User: The target is an ArsR family DNA-binding transcriptional regulator from Actinomycetes: MTEIAAVLHALGDPVRLEMVGRLADRGEPQPCGALYDDIAKSTASYHFRLLREAGLIEQYAEGGRTLNLLARAEADRRAPGVLESVLAARSARAARTDGGQ
The starting binder is a nanobody: DVQLVESGGGLVQPGGSLRLSCAASGFTFNDYNMGWFRQAPGKEREFIGAILRNTDRVFYAISEKGRFTISRDNSKNTLYLQMNSLRPEDTAVYYCAKTDYKDSLHKSSFLYWGQGTLVTVSS

Backbone model:
């Protein structure tokens, strides 16, 4: 799978899109539990692995916990413009009055 | 012009401690993420950890085992690496680095580097 296809595949899931979107919205490293709701920890771990392998996030240690950071430069290197376009589309959708889809 | 100058390297016995310093100039010190890397002979440069801009929060490589502590003193424009319980495999050139991206801690965003300081851990 090409790097562009891997980035698109990783972003093409509602859970992973929301994880990435929360990182972008908050602008700072986030613990894993802050990035998902109402799924099993094992399911969340699978999603984090796909995001990490696609180069969309990096993980680091702080005080015994794992923090996630959006890897904008690496994502842009692998798939130029894709992450920014997806984030822009997500923001535009969230700004509509029916953002509860 | 960005300048990063590491100091404090030298020869230390196994089990010893050493504190490295990185004197920084040419930019607003607290505005950028800064970090420490090392390169052992014959190996690629390895991330140790970084301190997040405008905070005292430090993030370490997942592989880091808690023997190293990163800190900074904004009044002296200096970044520190405290190394404890040193082992021969910690022998490397240690580098201070600075990002150019205020919102990134990604390792590929470290674009400015010091000359390095050699740490040798041996009897």
Where do they meet?

Advisor: Mainly along the target's strands around Glu58 to Glu62, flanked by Pro29 in a loop and Arg72 to Glu74 in a helix. Binder Tyr60 pairs backbones with target Ala61, while binder Phe47, Phe59, Ile62 and Leu105 surround the target's own Tyr60. Numbering is sequential along each chain, with no antibody scheme. All structures and outcomes here are computed predictions, untested by experiment. Each mutant is built from and compared with the incumbent, the best design so far.

User: True or false: Ser104 to Leu, in CDR3, would boost the binder's affinity.

Advisor: False; predicted affinity goes down. Neither residue makes steady contact with the target, but neighbouring Leu105 stops resting against target Tyr60. The larger side chain may shift the loop.

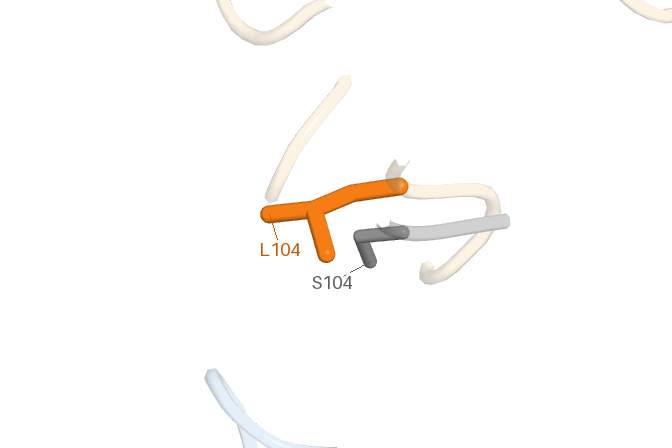
Ser104 to Leu, with the old side chain gray and the new one orange; target residues, blue in close-ups, are too distant to appear here. Here and below, any dashes link polar atoms that lie close in one sampled model; the text goes by what most predictions agree on, which may be fewer bonds.

User: Does Arg57 to Leu, in CDR2, strengthen the binder's hold?

Advisor: No, predicted binding stays roughly where it was, so the incumbent stays. A salt bridge to target Glu62 becomes simple packing. Binder Ser104 and Leu105 gain hydrogen bonds to target Glu58, while His106 loses touch with target Glu74. The gains and losses may cancel.

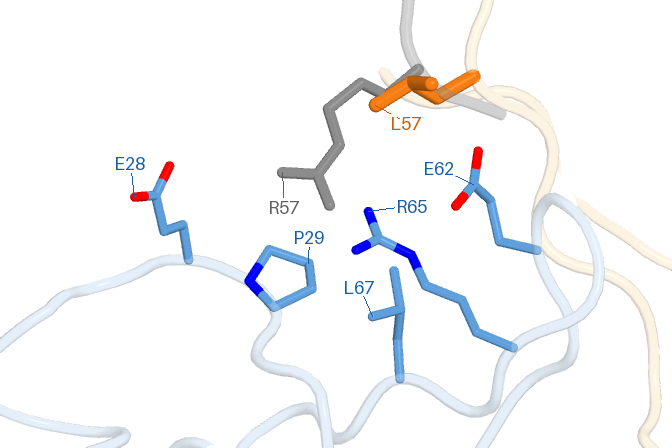
Arg57 to Leu, with target Glu28, Glu62 and Arg65.

User: Hypothetically, would His106 to Phe, in CDR3, make binding worse or better?

Advisor: Far worse, in the prediction. Histidine hydrogen-bonds to target Glu58 and lies against target Glu74, whereas the mutant cannot be placed reliably. Phenylalanine keeps a ring but lacks polar atoms, which probably suits this acidic patch poorly.

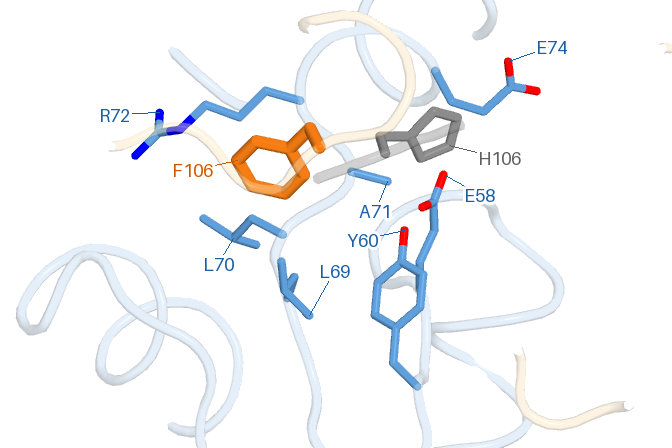
His106 to Phe, with target Glu58, Arg72 and Glu74.

User: True or false: Leu52 to Thr, in CDR2, would raise affinity.

Advisor: False; computed affinity falls. Leu52 has no stable contact with the target, yet the mutant's binding position is uncertain. The contacts don't explain this loss.

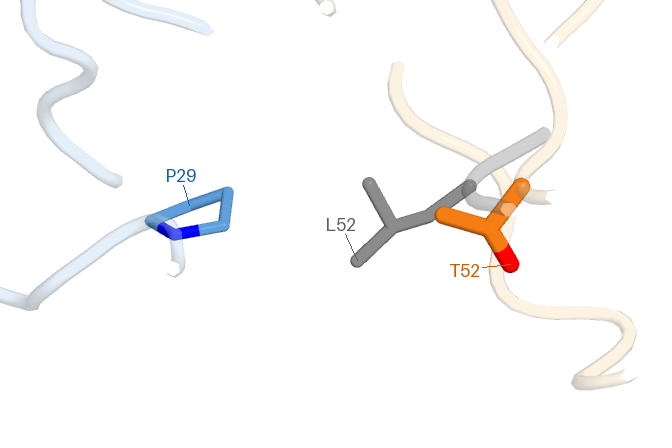
Leu52 to Thr, with target Pro29.

User: Do Leu52 to Pro and, in CDR3, Leu105 to Ile tighten the hold?

Advisor: No, predicted binding gets much weaker. Leu105 meets target Tyr60 through packing and a backbone hydrogen bond, and no dependable arrangement emerges for the mutant. Proline restricts the backbone and isoleucine branches close to it, so either could distort its loop.

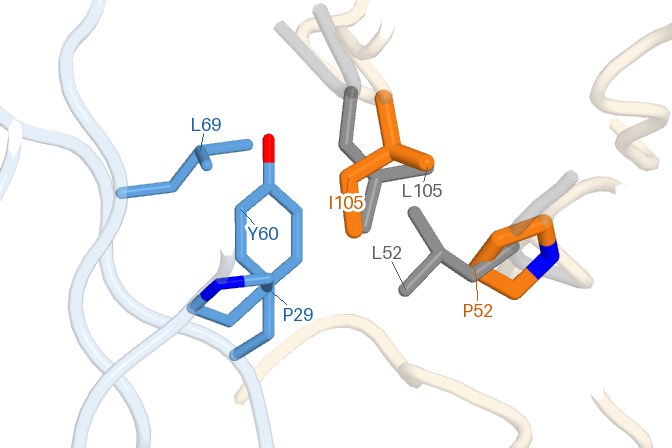
Leu52 to Pro and Leu105 to Ile, with target Pro29, Tyr60 and Leu69.

User: Would Leu105 to Tyr with Ser108 to Asp, both in CDR3, be worse or better?

Advisor: Worse, as modelled. Position 105 trades its contacts with target Tyr60 for target Pro29. Position 108 goes from grazing target Glu74 to resting on Ala73, and binder His106 shifts from target Glu74 to Leu69. Leaving target Tyr60 is a plausible cost, though the two substitutions cannot be separated.

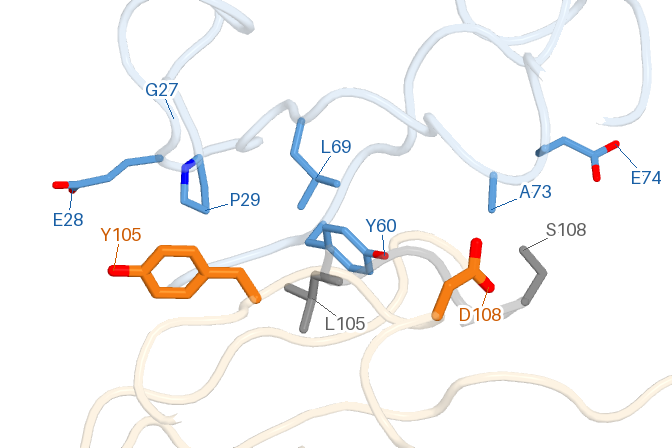
Leu105 to Tyr and Ser108 to Asp, with target Pro29, Tyr60, Ala73 and Glu74.

User: True or false: Arg57 to Gln with Phe59 to Trp, both in CDR2, would boost affinity.

Advisor: False; predicted affinity drops sharply. In the incumbent, Arg57 pairs with target Glu62, and Phe59 nestles among target Pro29, Tyr60, Glu62 and Leu67. The mutant has no trustworthy placement. Since leucine at 57 is tolerated, crowding by tryptophan is a reasonable but unproven suspect.

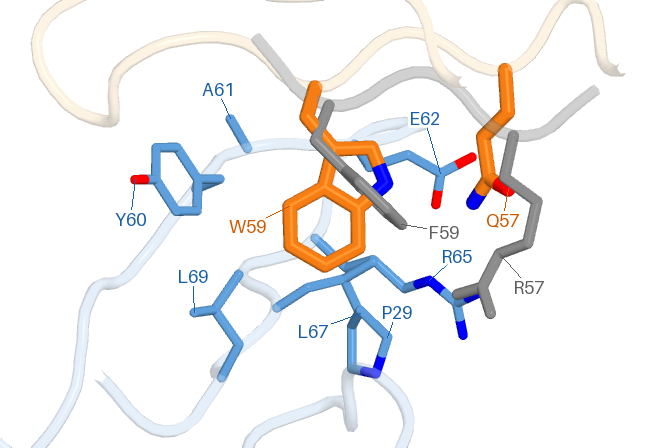
Arg57 to Gln and Phe59 to Trp, with target Pro29, Tyr60, Glu62 and Leu67.

User: Does Asn30 to Gly, in CDR1, strengthen binding?

Advisor: Yes, it strengthens predicted binding, and this mutant becomes the incumbent. Neither residue steadily touches the target, but binder Ser104 and the backbones of Leu105 and His106 gain hydrogen bonds to target Glu58. Glycine's flexibility may let the loops settle differently, an indirect effect.

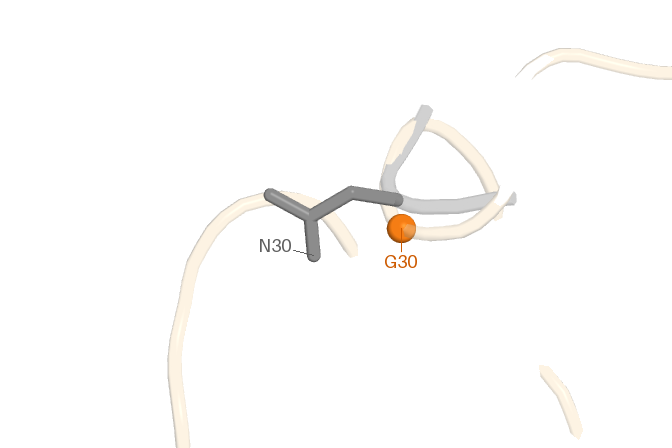
Asn30 to Gly, with the old binder laid onto the new pose and no target residue near enough to draw.

User: Would Asn33 to Ser, in CDR1, plus Leu105 to Ile make binding worse or better?

Advisor: Far worse, by prediction. Position 33 has no steady contact either way. Ile105 still leans on target Tyr60 but lacks leucine's backbone hydrogen bonds to target Glu58 and Tyr60. Binder Ser104 also lets go of Glu58, and Phe59 of target Leu69, although His106 bonds to Glu58 in a different way and reaches target Ala71. Both mutants containing Ile105 fare badly, hinting that its branching disturbs the backbone, but neither isolates it.

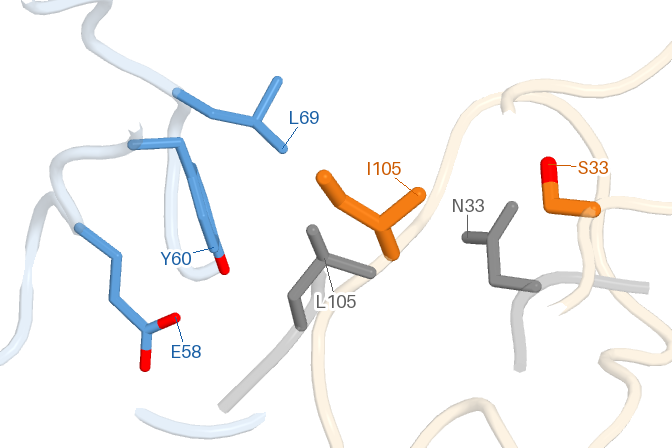
Asn33 to Ser and Leu105 to Ile, with target Glu58, Tyr60 and Leu69.

User: True or false: Asp103 to Glu with Ser104 to Ala, in CDR3, would improve affinity.

Advisor: False; expected affinity goes down. Asp103 forms a salt bridge with target Arg72, while the longer glutamate only brushes target Gly27 and Leu69. Alanine lacks the hydroxyl that bonds to target Glu58, and the backbones of binder Leu105 and His106 lose that partner too. Either substitution could be responsible.

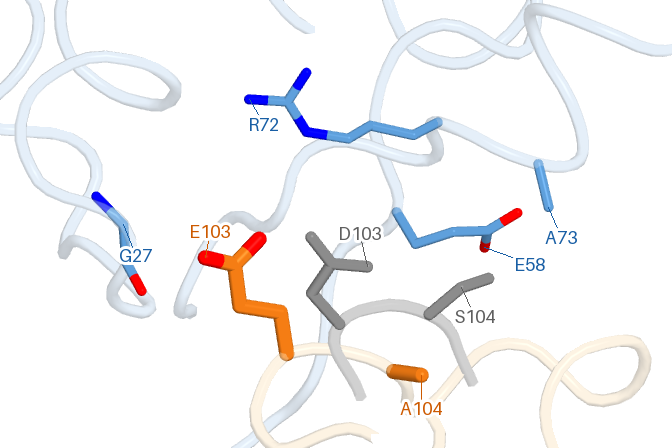
Asp103 to Glu and Ser104 to Ala, with target Gly27, Glu58 and Arg72.

User: Do Phe59 to Arg and Asp103 to Ile strengthen the hold?

Advisor: No, modelled binding gets far weaker. The mutant cannot be positioned with confidence, so its contacts are unknown. It puts a charge where phenylalanine lies against target Pro29, Tyr60, Leu67 and Leu69, and removes the acid paired with target Arg72. Both are plausible costs.

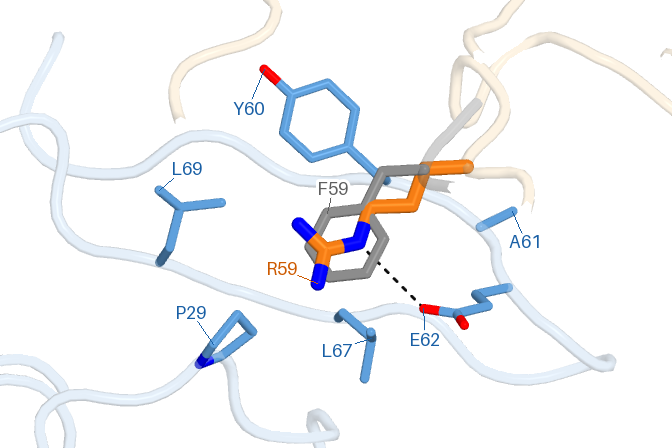
Phe59 to Arg, with target Pro29, Tyr60, Leu67 and Leu69.

User: Hypothetically, would Val58 to Thr, in CDR2, with His106 to Asp be worse or better?

Advisor: Better, in the prediction, and both pass into the incumbent. Binder position 58 only skims target Ala61 and Glu62, before and after. His106 has a backbone hydrogen bond to target Glu58, whereas Asp106 sits against target Ala71 and Ala73 and hydrogen-bonds to the backbone of Arg72, Ala73 and Glu74. It probably caps the start of that helix, where exposed amides welcome a negative charge, despite the like charge of Glu58 nearby.

Elsewhere, binder Arg57 gains a salt bridge to target Glu28, and Lys107 a backbone bond to target Glu58. Binder Ser104 and Leu105 give up their hydrogen bonds to the target.

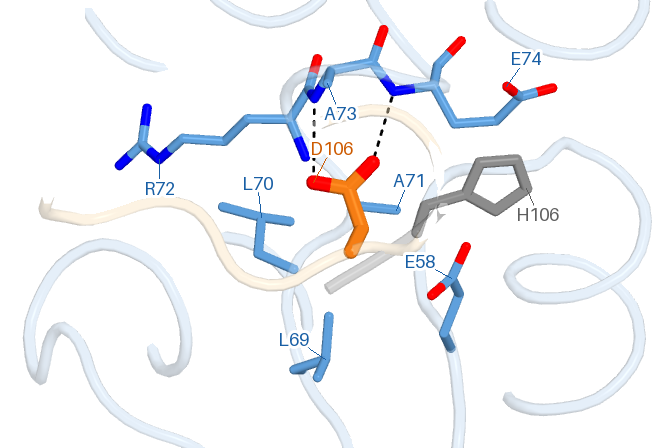
His106 to Asp, with the old binder laid onto the new pose, beside target Glu58, Arg72, Ala73 and Glu74.

User: True or false: Asp106 to His with Ser109 to Ala, in CDR3, would boost affinity.

Advisor: False; predicted affinity declines. His106 makes backbone bonds to target Glu58 and Tyr60, but the bonds to the helix vanish, and position 109 loses its faint touch on target Ala73. Binder Asp103 and Ser104 regain target Arg72 and Glu58 respectively, apparently without making up the difference.

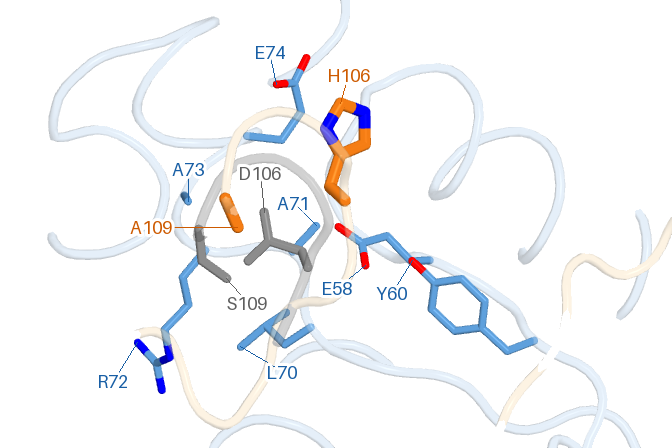
Asp106 to His and Ser109 to Ala, with target Glu58, Tyr60, Arg72 and Ala73.

User: Does Asp106 to His alone strengthen binding?

Advisor: No, computed binding gets weaker. Histidine rests against target Glu58 without bonding to the helix. Binder Ser104 and Leu105 recover their bonds to Glu58, but Lys107 loses its own, and Arg57 parts from target Glu28. Because binder Thr58 remains, this isolates aspartate's advantage over histidine.

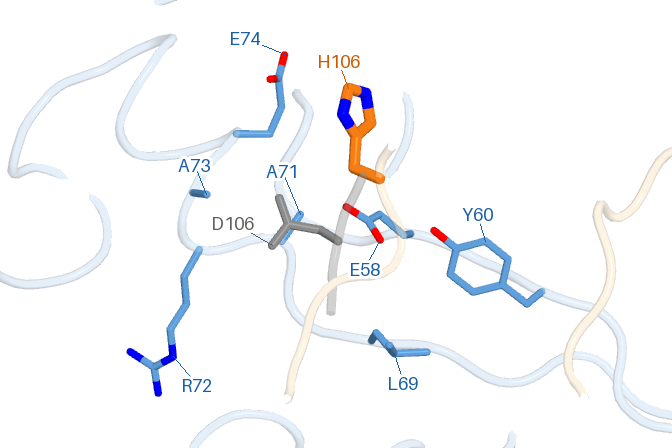
Asp106 to His, with target Glu58, Arg72, Ala73 and Glu74.

User: Would Asp106 to Leu with Ser109 to Phe make binding worse or better?

Advisor: Far worse, as predicted, with no convincing bound arrangement. Leucine's side chain cannot accept the helix's hydrogen bonds, a likely cost. Phenylalanine may also be too bulky where serine just reaches target Ala73.

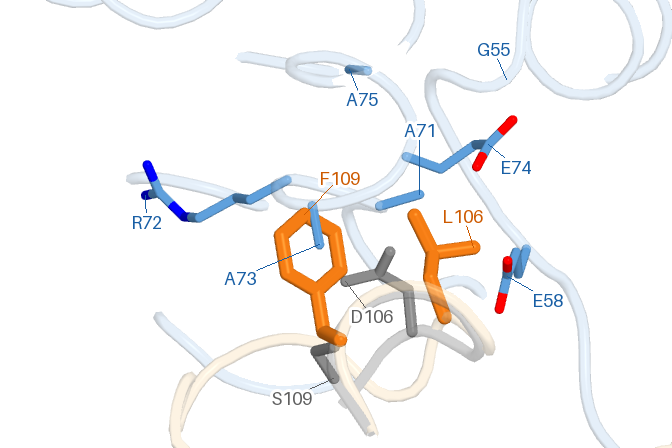
Asp106 to Leu and Ser109 to Phe, with the mutant laid onto the earlier pose, beside target Glu58, Arg72, Ala73 and Glu74.

User: True or false: Phe59 to Gly with Ser108 to Gly would raise affinity.

Advisor: True, predicted affinity goes up, making this the incumbent. Gly59 only grazes target Tyr60 and Ala61, giving up the ring's broad packing. Gly108 loses serine's hydrogen bond to target Glu74 and scarcely reaches Ala73. However, binder Leu52 now meets target Pro29, Tyr101 meets target Arg72, and Asp103 meets target Gly27. Binder Lys107 leaves target Glu58, and Asp106's charge is no longer close to that acid. Removing side chains may let the binder reseat, though neither substitution can be credited alone.

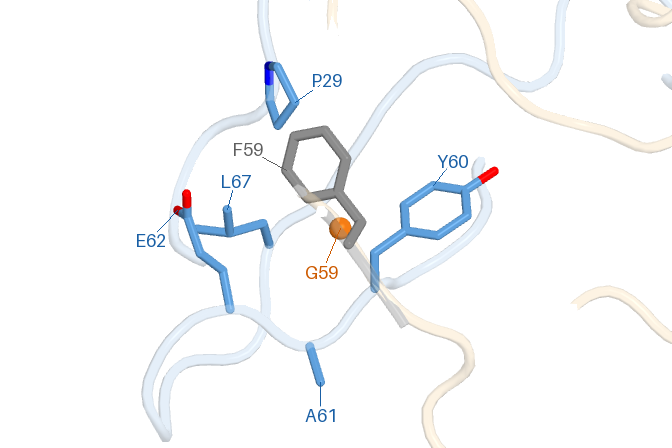
Phe59 to Gly, with target Pro29, Tyr60, Ala61, Glu62 and Leu67.

User: Which design comes out best overall?

Advisor: The one carrying Asn30 to Gly, Val58 to Thr, Phe59 to Gly, His106 to Asp and Ser108 to Gly: DVQLVESGGGLVQPGGSLRLSCAASGFTFGDYNMGWFRQAPGKEREFIGAILRNTDRTGYAISEKGRFTISRDNSKNTLYLQMNSLRPEDTAVYYCAKTDYKDSLDKGSFLYWGQGTLVTVSS
It is predicted to bind far better than the start, with moderate confidence in its interface.

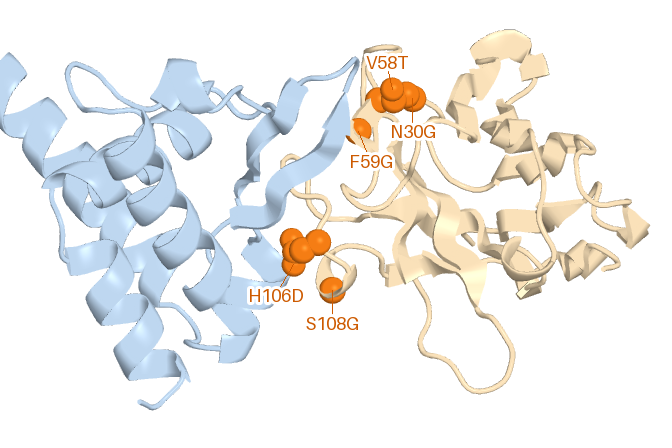
The final complex, with the target pale blue, the binder pale orange and side chains that differ from the start as orange spheres.

User: What does this target want from a binder?

Advisor: The predictions favor a hold on both strand and helix. On the strand, binder Tyr60 pairs backbones with target Ala61, and hydrophobic Phe47, Ile62 and Leu105 gather around target Tyr60. At the helix, they favor aspartate at binder position 106, bonding to the backbone of target Arg72 to Glu74, with binder Tyr101 and Ser104 against Arg72. Binder Leu52 and Asp103 reach the target loop at Pro29 and Gly27. Binder Arg57 pairs with target Glu62, although that bridge appears replaceable in the starting design.

They also favor glycine at binder position 30, and at 59 and 108 together. They disfavor Thr52, Leu104 and a nonpolar side chain at 106. Replacing Asp103 or Leu105, or putting tryptophan or arginine at 59, also looks risky, though that evidence comes only from paired substitutions.